The target is a bacterial four-helix bundle protein.

Target sequence: MVRQPQHFPLWRDANRLLLAIEQAMRDFPRYHKYTLGTDLRRQAMAICQLVRRAAPRGDDQVARVTQLVEAVDDLKLQIQLGKELQAFQSFKHFQAISELVVAVGKQSGGWRTLVPGLACPV

Starting minibinder sequence: MNRFLKALYNYYRYIADSEEEAYRLFKKSVKESVRLLKEIKAAPEGSEERKKAEKKFYDEAGNAGYLAYDHLEEEGYSLDEIIRLFEEGEQ

Modelled complex:
């Protein structure tokens, strides 16, 4: 039996997002790298941790998935700020990050709708 | 449509770009989940074949099918009951 979150498409996309952000940090301008860049990396890692923490069924699962949705929304704002500050030097890296954060956002929002619908009626 | 299938359909309505795409993705997810769950059922309990079939379900069923299975199994539904619930969506 394998029920670990690493097999979920959401988990895979969240990890791809983290790796894409790490790759973009290699040419992030020094002025932004240790401020916004650090925040981007921390937020992407927190998202991966939230996916793991939300996977177990339980009374607080909806709240944990909601925390994940909110964390993804926050990362989108940080990414947009990076674009506005011209901190992403590679359009290819920015495009990959943008596509992944949208995918992670859609999947986490969808998961937020799925969990209440699957809850046992009381 | 049962409560489980309604929840799964709502997942696809959220992620799809149109109602038509949502329905198509939902039907595809249901059909694939039934196929994979039946592969699990065909394998003897406790066998390595069963464990491999369960892993295949995790790898291929997609996010919604996997989440639905984990919830239903934890509520005590048997594999046969889960298959029948999904089969209602193939009609």
């Amino acid at each position: 039996m394998v029920r670990q979150p690493q097999h979920f498409p959401l988990w895979r996309d969240a990890n791809r997002l983290l790796l894409a952000i790490e790759q973009a940090m290699r040419d992030f301008p020094r002025y932004h790298k240790y401020t916004l860049g650090t925040d981007l990396r921390r937020q992407a890692m927190a998202i991966c941790q939230l996916v793991r923490r939300a996977a177990p069924r339980g009374d607080d699962q909806v709240a944990r998935v909601t925390q994940l949705v909110e964390a993804v929304d926050d990362l989108k704002l940080q990414i947009q700020l990076g674009k506005e500050l011209q901190a992403f030097q590679s359009f290819k890296h920015f495009q990959a990050i943008s596509e992944l954060v949208v995918a992670v956002g859609k999947q986490s929002g969808g998961w937020r709708t799925l969990v209440p619908g699957l809850a046992c009626p009381v | 449509m049962n409560r489980f299938l309604k929840a799964l359909y709502n997942y696809y309505r959220y992620i799809a770009d149109s109602e038509e795409e949502a329905y198509r993705l939902f039907k595809k997810s249901v059909k694939e989940s039934v196929r994979l769950l039946k592969e699990i059922k065909a394998a003897p309990e406790g066998s390595e074949e069963r464990k491999k079939a369960e892993k295949k379900f995790y790898d291929e069923a997609g996010n919604a099918g996997y989440l639905a299975y984990d919830h239903l199994e934890e509520e005590g539904y048997s594999l046969d009951e889960i298959i029948r619930l999904f089969e209602e969506g193939e009609q």

All structures and binding effects described here were computed rather than measured.

## Design 1: N63D

N63D, in a binder loop, was predicted to bind better than the start and became the running best. The asparagine had simply rested against target Pro9. The aspartate also reached target Phe8, formed a salt bridge with target Arg3, and hydrogen-bonded to the target's Trp111 and Leu10 backbone. A carboxylate suits these donors, which probably outweighed the loss of salt bridges from binder Asp70 and Glu73 to target Arg3.

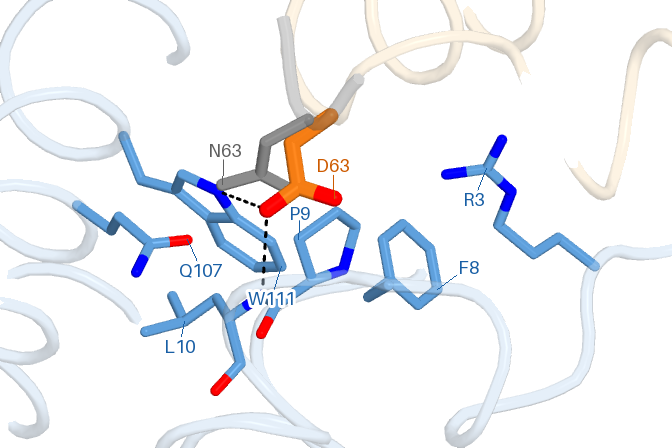
N63D, with the old side chain gray, the new one orange, and target residues including Arg3, Pro9, Leu10 and Trp111 blue. Only one of the repeated predictions is pictured each time, with dashes for its possible hydrogen bonds; the description keeps to bonds found in a majority of the models.

## Design 2: D70E

Lengthening a helix 4 acid with D70E ranked lower than the running best. A marginal contact with target Arg57 gave way to equally marginal ones with target Met1, Phe8 and Ala55, while binder Asp59 lost its hydrogen bond to target His7.

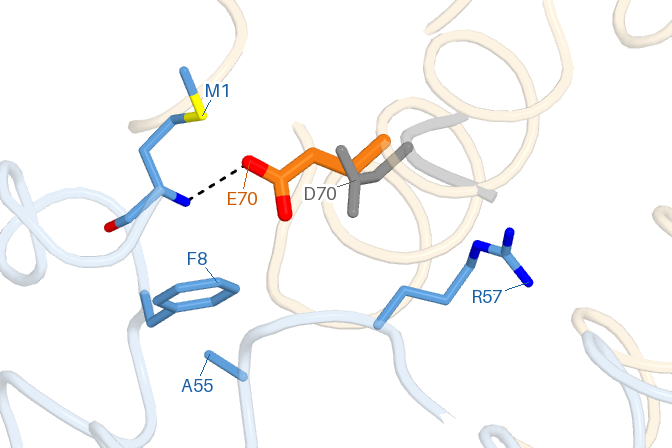
D70E beside target Met1, Phe8, Ala55 and Arg57.

## Design 3: I15D

With I15D in helix 1, the design was expected to be a far weaker binder. The isoleucine had only grazed target Lys106 and Gly110, and the mutant could not be placed reliably on the target. Those light contacts hardly explain the drop; perhaps the charge disturbed the binder's own packing.

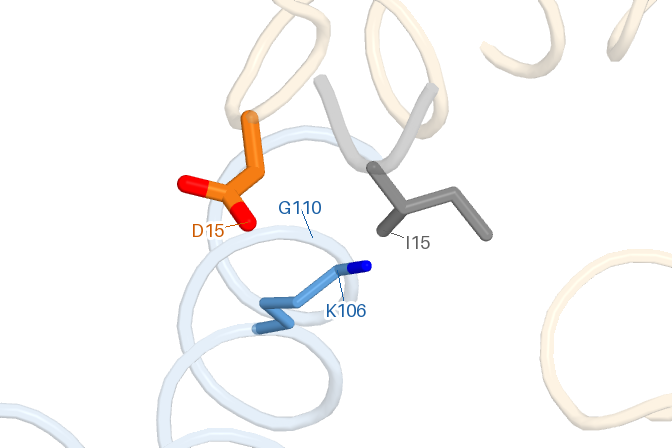
I15D with target Lys106 and Gly110.

## Design 4: H71F

H71F, in helix 4, was computed to be unfavorable. Phenylalanine still lay against target Leu118 and Ala119 and added target Arg57, but it could not keep the histidine's hydrogen bond to the Leu118 backbone. A polar ring seemed to fit better here.

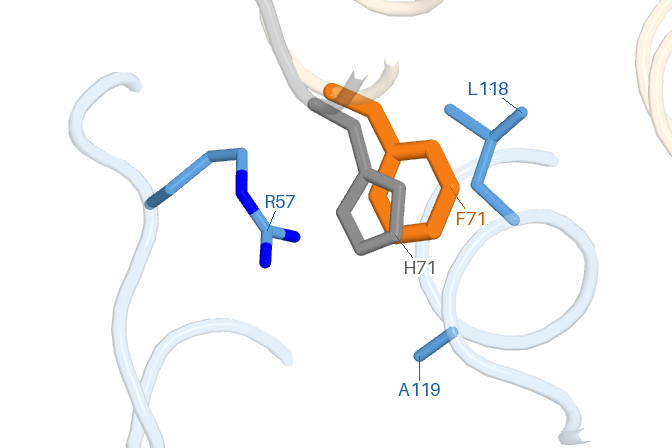
H71F near target Arg57, Leu118 and Ala119.

## Design 5: D63K

The loop charge reversal D63K ranked far lower, and no trustworthy bound arrangement emerged. Lysine cannot accept hydrogen bonds from target Leu10 and Trp111 as the aspartate had, and it would probably repel target Arg3.

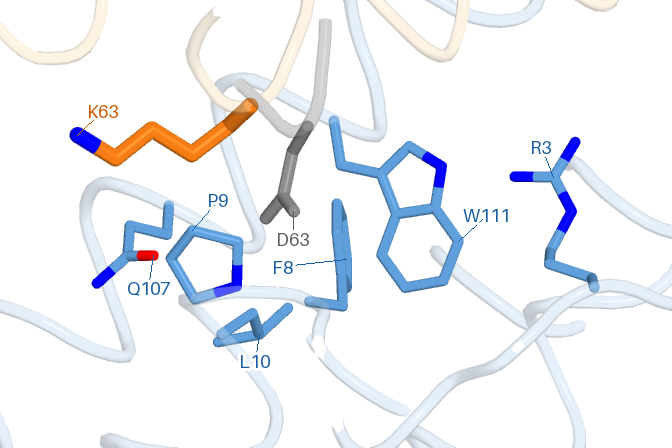
D63K with target Arg3, Phe8, Pro9, Leu10 and Trp111.

## Design 6: N10S

N10S, in helix 1, was predicted to bind about equally well and was not kept. Asparagine had brushed target Thr113, and serine brushed both it and target Leu114, suggesting a peripheral position.

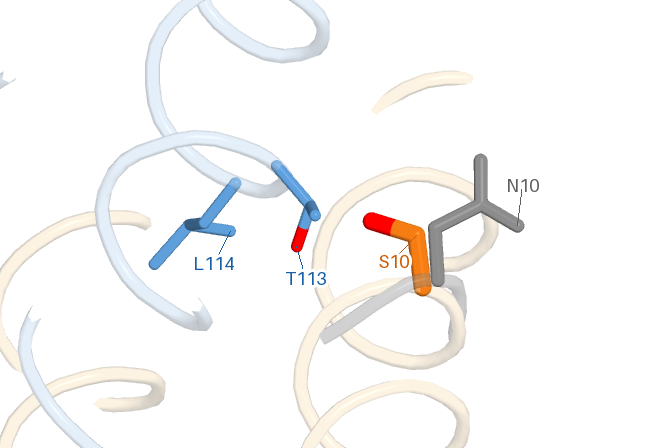
N10S beside target Thr113 and Leu114.

## Design 7: A61R

The helix 3 mutation A61R was predicted to bind worse. The alanine's backbone had hydrogen-bonded to target Arg3, whereas the new arginine found no lasting partner. Binder Tyr58, Asp63 and Tyr66 also lost polar links to that target residue, possibly because the larger side chain displaced it.

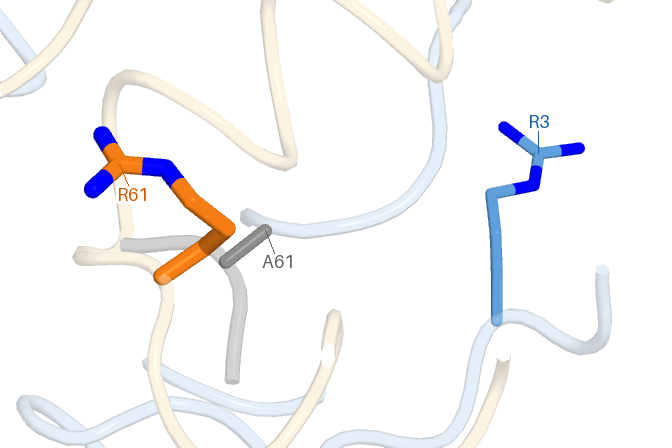
A61R with target Arg3.

## Design 8: Y14F and K55L

Pairing Y14F in helix 1 with K55L in helix 3 left the ranking essentially unchanged, and neither was carried forward. The ring at 14 stayed over target Gly109 and Gly110 but lost target Lys106, while either residue at 55 only skimmed target His7. The hydroxyl looked dispensable, although opposing effects could have cancelled.

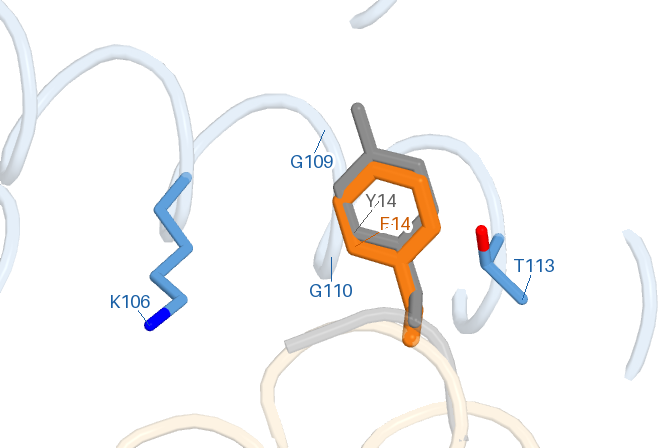
Y14F with target Lys106, Gly109, Gly110 and Thr113.

## Design 9: R3L

R3L, early in binder helix 1, was computed to be strongly unfavorable. The arginine had hydrogen-bonded to the backbone of target Leu118 and leaned on target Pro121. Leucine made no persistent contact, presumably because it is shorter and has no side-chain donor.

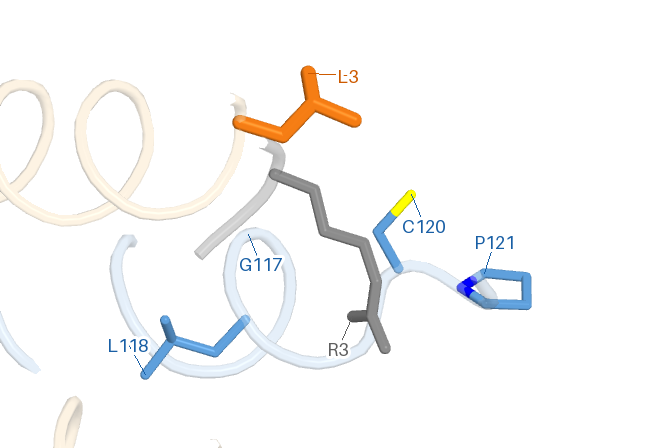
Binder R3L near target Gly117, Leu118, Cys120 and Pro121.

## Design 10: A64E and Y66E

Together, A64E and Y66E in helix 4 were expected to make a weaker binder. Position 64 stayed in glancing contact with target Leu114. Glutamate at 66 kept target Phe8 but lost the tyrosine's packing against target Arg3 and its hydrogen bond to that residue's backbone. Removing the ring may have hurt, but neither mutation was tested alone.

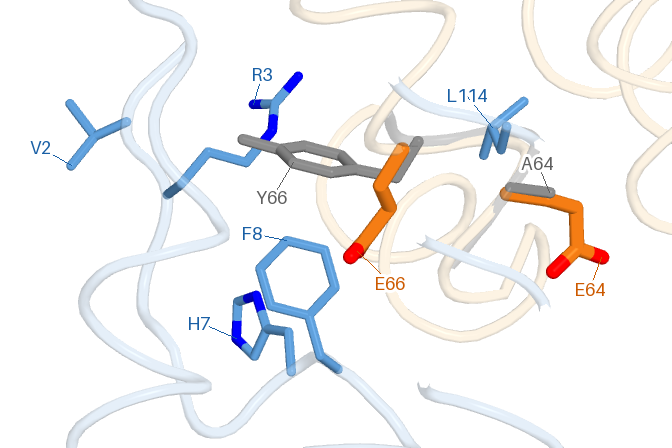
A64E and Y66E with target Arg3, Phe8 and Leu114.

## Design 11: E75K

E75K, further along helix 4, ranked lower. The glutamate had scarcely reached target Leu118, whereas lysine hydrogen-bonded to the backbone of target Ala119 and met target Pro121. However, binder Arg3 and Ala7 lost interactions with target Leu118, so the new contacts may have come at the expense of better ones.

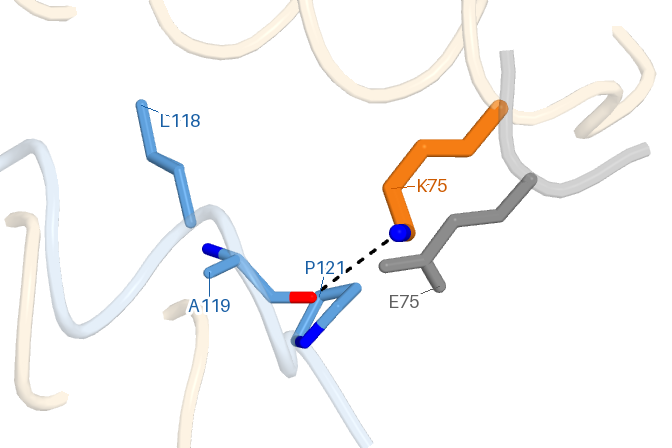
E75K beside target Leu118, Ala119 and Pro121.

## Design 12: A61Q

A61Q was computed to be unfavorable. Like arginine at this helix 3 position, glutamine held no stable contact, and the backbone hydrogen bond to target Arg3 disappeared. Since glutamine is neutral, size seemed a likelier shared cause than charge.

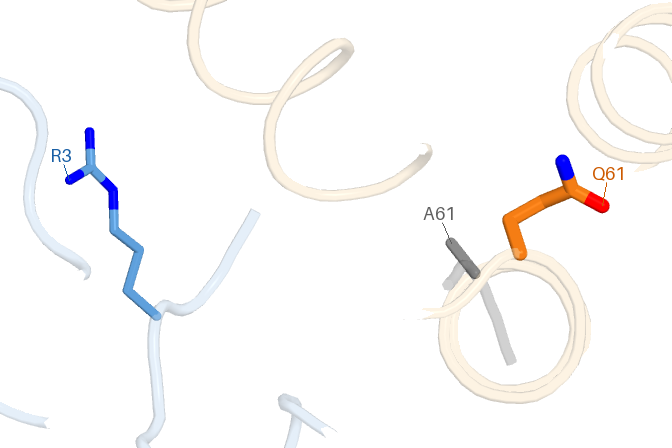
A61Q with target Arg3.

## Design 13: L67T

The design carrying L67T in helix 4 was predicted to bind worse. Leucine had nestled against target Trp111 and Leu114. Threonine hydrogen-bonded to that tryptophan and touched target Leu114 and Leu118, which apparently did not make up for the loss of nonpolar bulk against the indole.

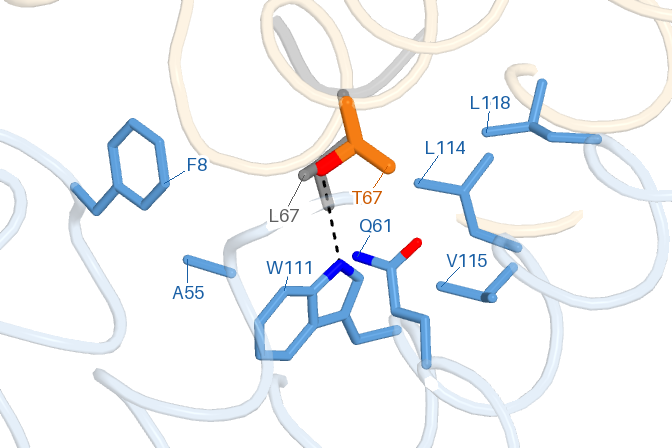
L67T among target Phe8, Trp111, Leu114, Val115 and Leu118.

## Design 14: D59L

D59L, in helix 3, ranked higher and joined N63D in the running best. The aspartate's hydrogen bond to target His7 was replaced by leucine packing against the same residue, with no other contact changes. Nonpolar contact may have been worth more than a bond that required stripping water from a carboxylate.

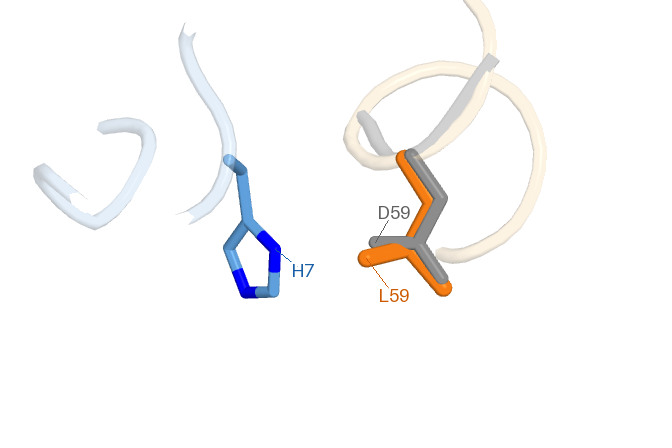
D59L beside target His7.

## Design 15: I40V and Y66W

Combining I40V in helix 2 with Y66W in helix 4 was expected to give a stronger binder, and both entered the running best. Neither residue at 40 engaged the target consistently. Tryptophan gave up the tyrosine's contacts with target Arg3, kept target Phe8, and added target Gln4, Ala55 and Trp111. Elsewhere, binder Glu54 gained target Val2, while binder Leu59 left target His7. The broader ring plausibly drove the gain, though its effect was not separated from that of I40V.

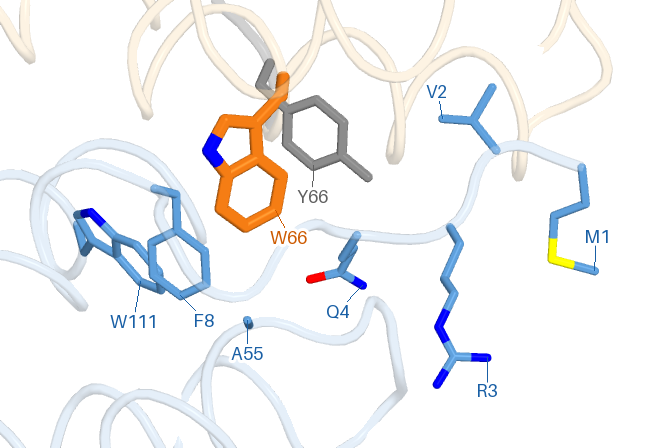
Y66W among target Arg3, Gln4, Phe8, Ala55 and Trp111.

## Design 16: Y69F

Y69F, in helix 4, was predicted to bind far worse than the running best. The tyrosine had no regular target partner, and phenylalanine picked up target Met1. Meanwhile, binder Trp66 lost target Trp111 and binder Glu54 lost target Val2. The hydroxyl may have supported the interface indirectly, but the contacts do not show how.

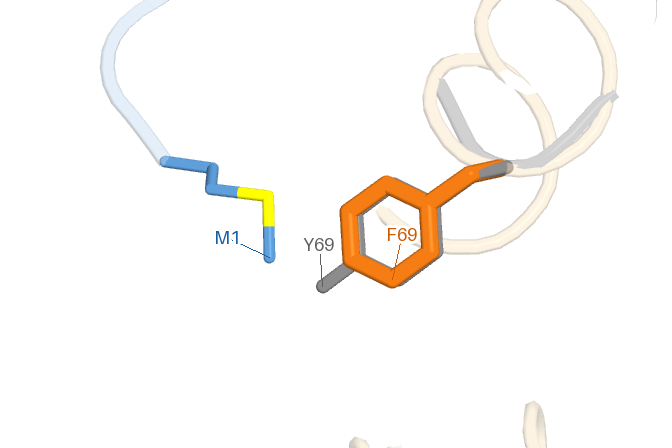
Y69F with target Met1.

## Design 17: E54L and D70E

E54L in helix 3 together with D70E in helix 4 ranked lower. Leucine lost the contact that binder Glu54 had made with target Val2, and the longer acid at 70 still only grazed target Gln4, now along with target Arg57. D70E alone had been unfavorable in an earlier background, so either mutation could have contributed.

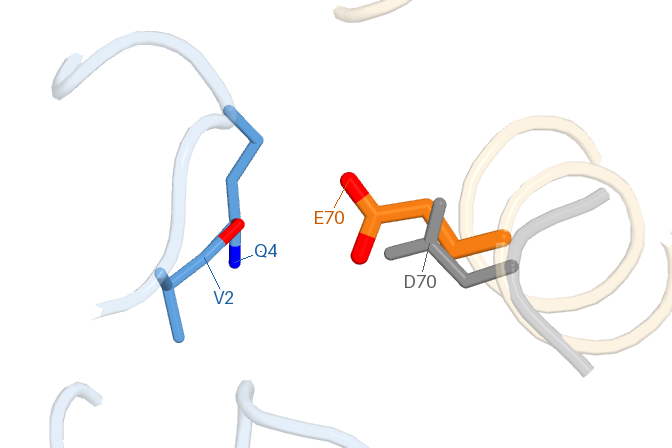
D70E with target Val2 and Gln4.

## The overall best design

Design 15 was the overall best. It carried I40V, D59L, N63D and Y66W, ranked far higher than the start, and had a confidently predicted interface.

Final sequence: MNRFLKALYNYYRYIADSEEEAYRLFKKSVKESVRLLKEVKAAPEGSEERKKAEKKFYLEAGDAGWLAYDHLEEEGYSLDEIIRLFEEGEQ

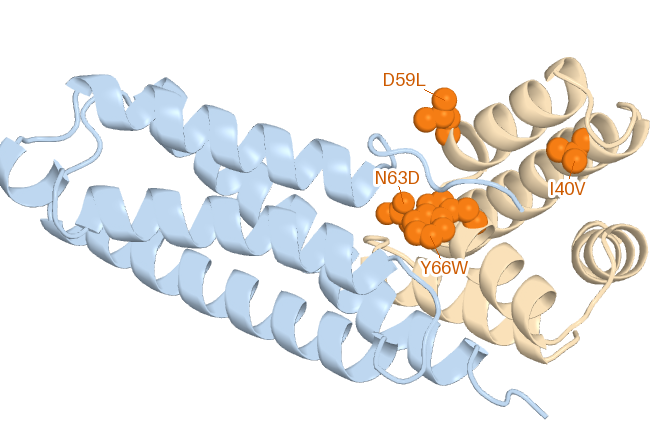
The final complex, with the target pale blue, the binder pale orange, and side chains that differ from the start as orange spheres.

## What this target wants from a binder

The predictions favored a short acid at binder position 63, accepting hydrogen bonds from the target's Leu10 backbone and Trp111. Beside it, they favored a large aromatic at 66 and leucine at 67, together covering target Phe8, Trp111 and Leu114. Leucine was also preferred to aspartate at 59, although its target contact did not persist.

Along binder helix 1, the best model placed Phe4, Ala7, Tyr11 and Tyr14 over the target's glycine- and leucine-rich stretch from Gly109 to Leu118. Binder Arg3 met target Pro121 at one end, and binder Asp17 paired with target Lys106 at the other. Histidine was preferred to phenylalanine at binder position 71, where it ended up hydrogen-bonding to target Arg57 and Gln61.

The predictions weighed most heavily against lysine at binder position 63, aspartate at 15, leucine at 3 and phenylalanine at 69. They also disfavored long side chains at 61, glutamate at 70 and lysine at 75. Little direct contact did not make a position safe to change, and a new hydrogen bond did not guarantee better predicted binding.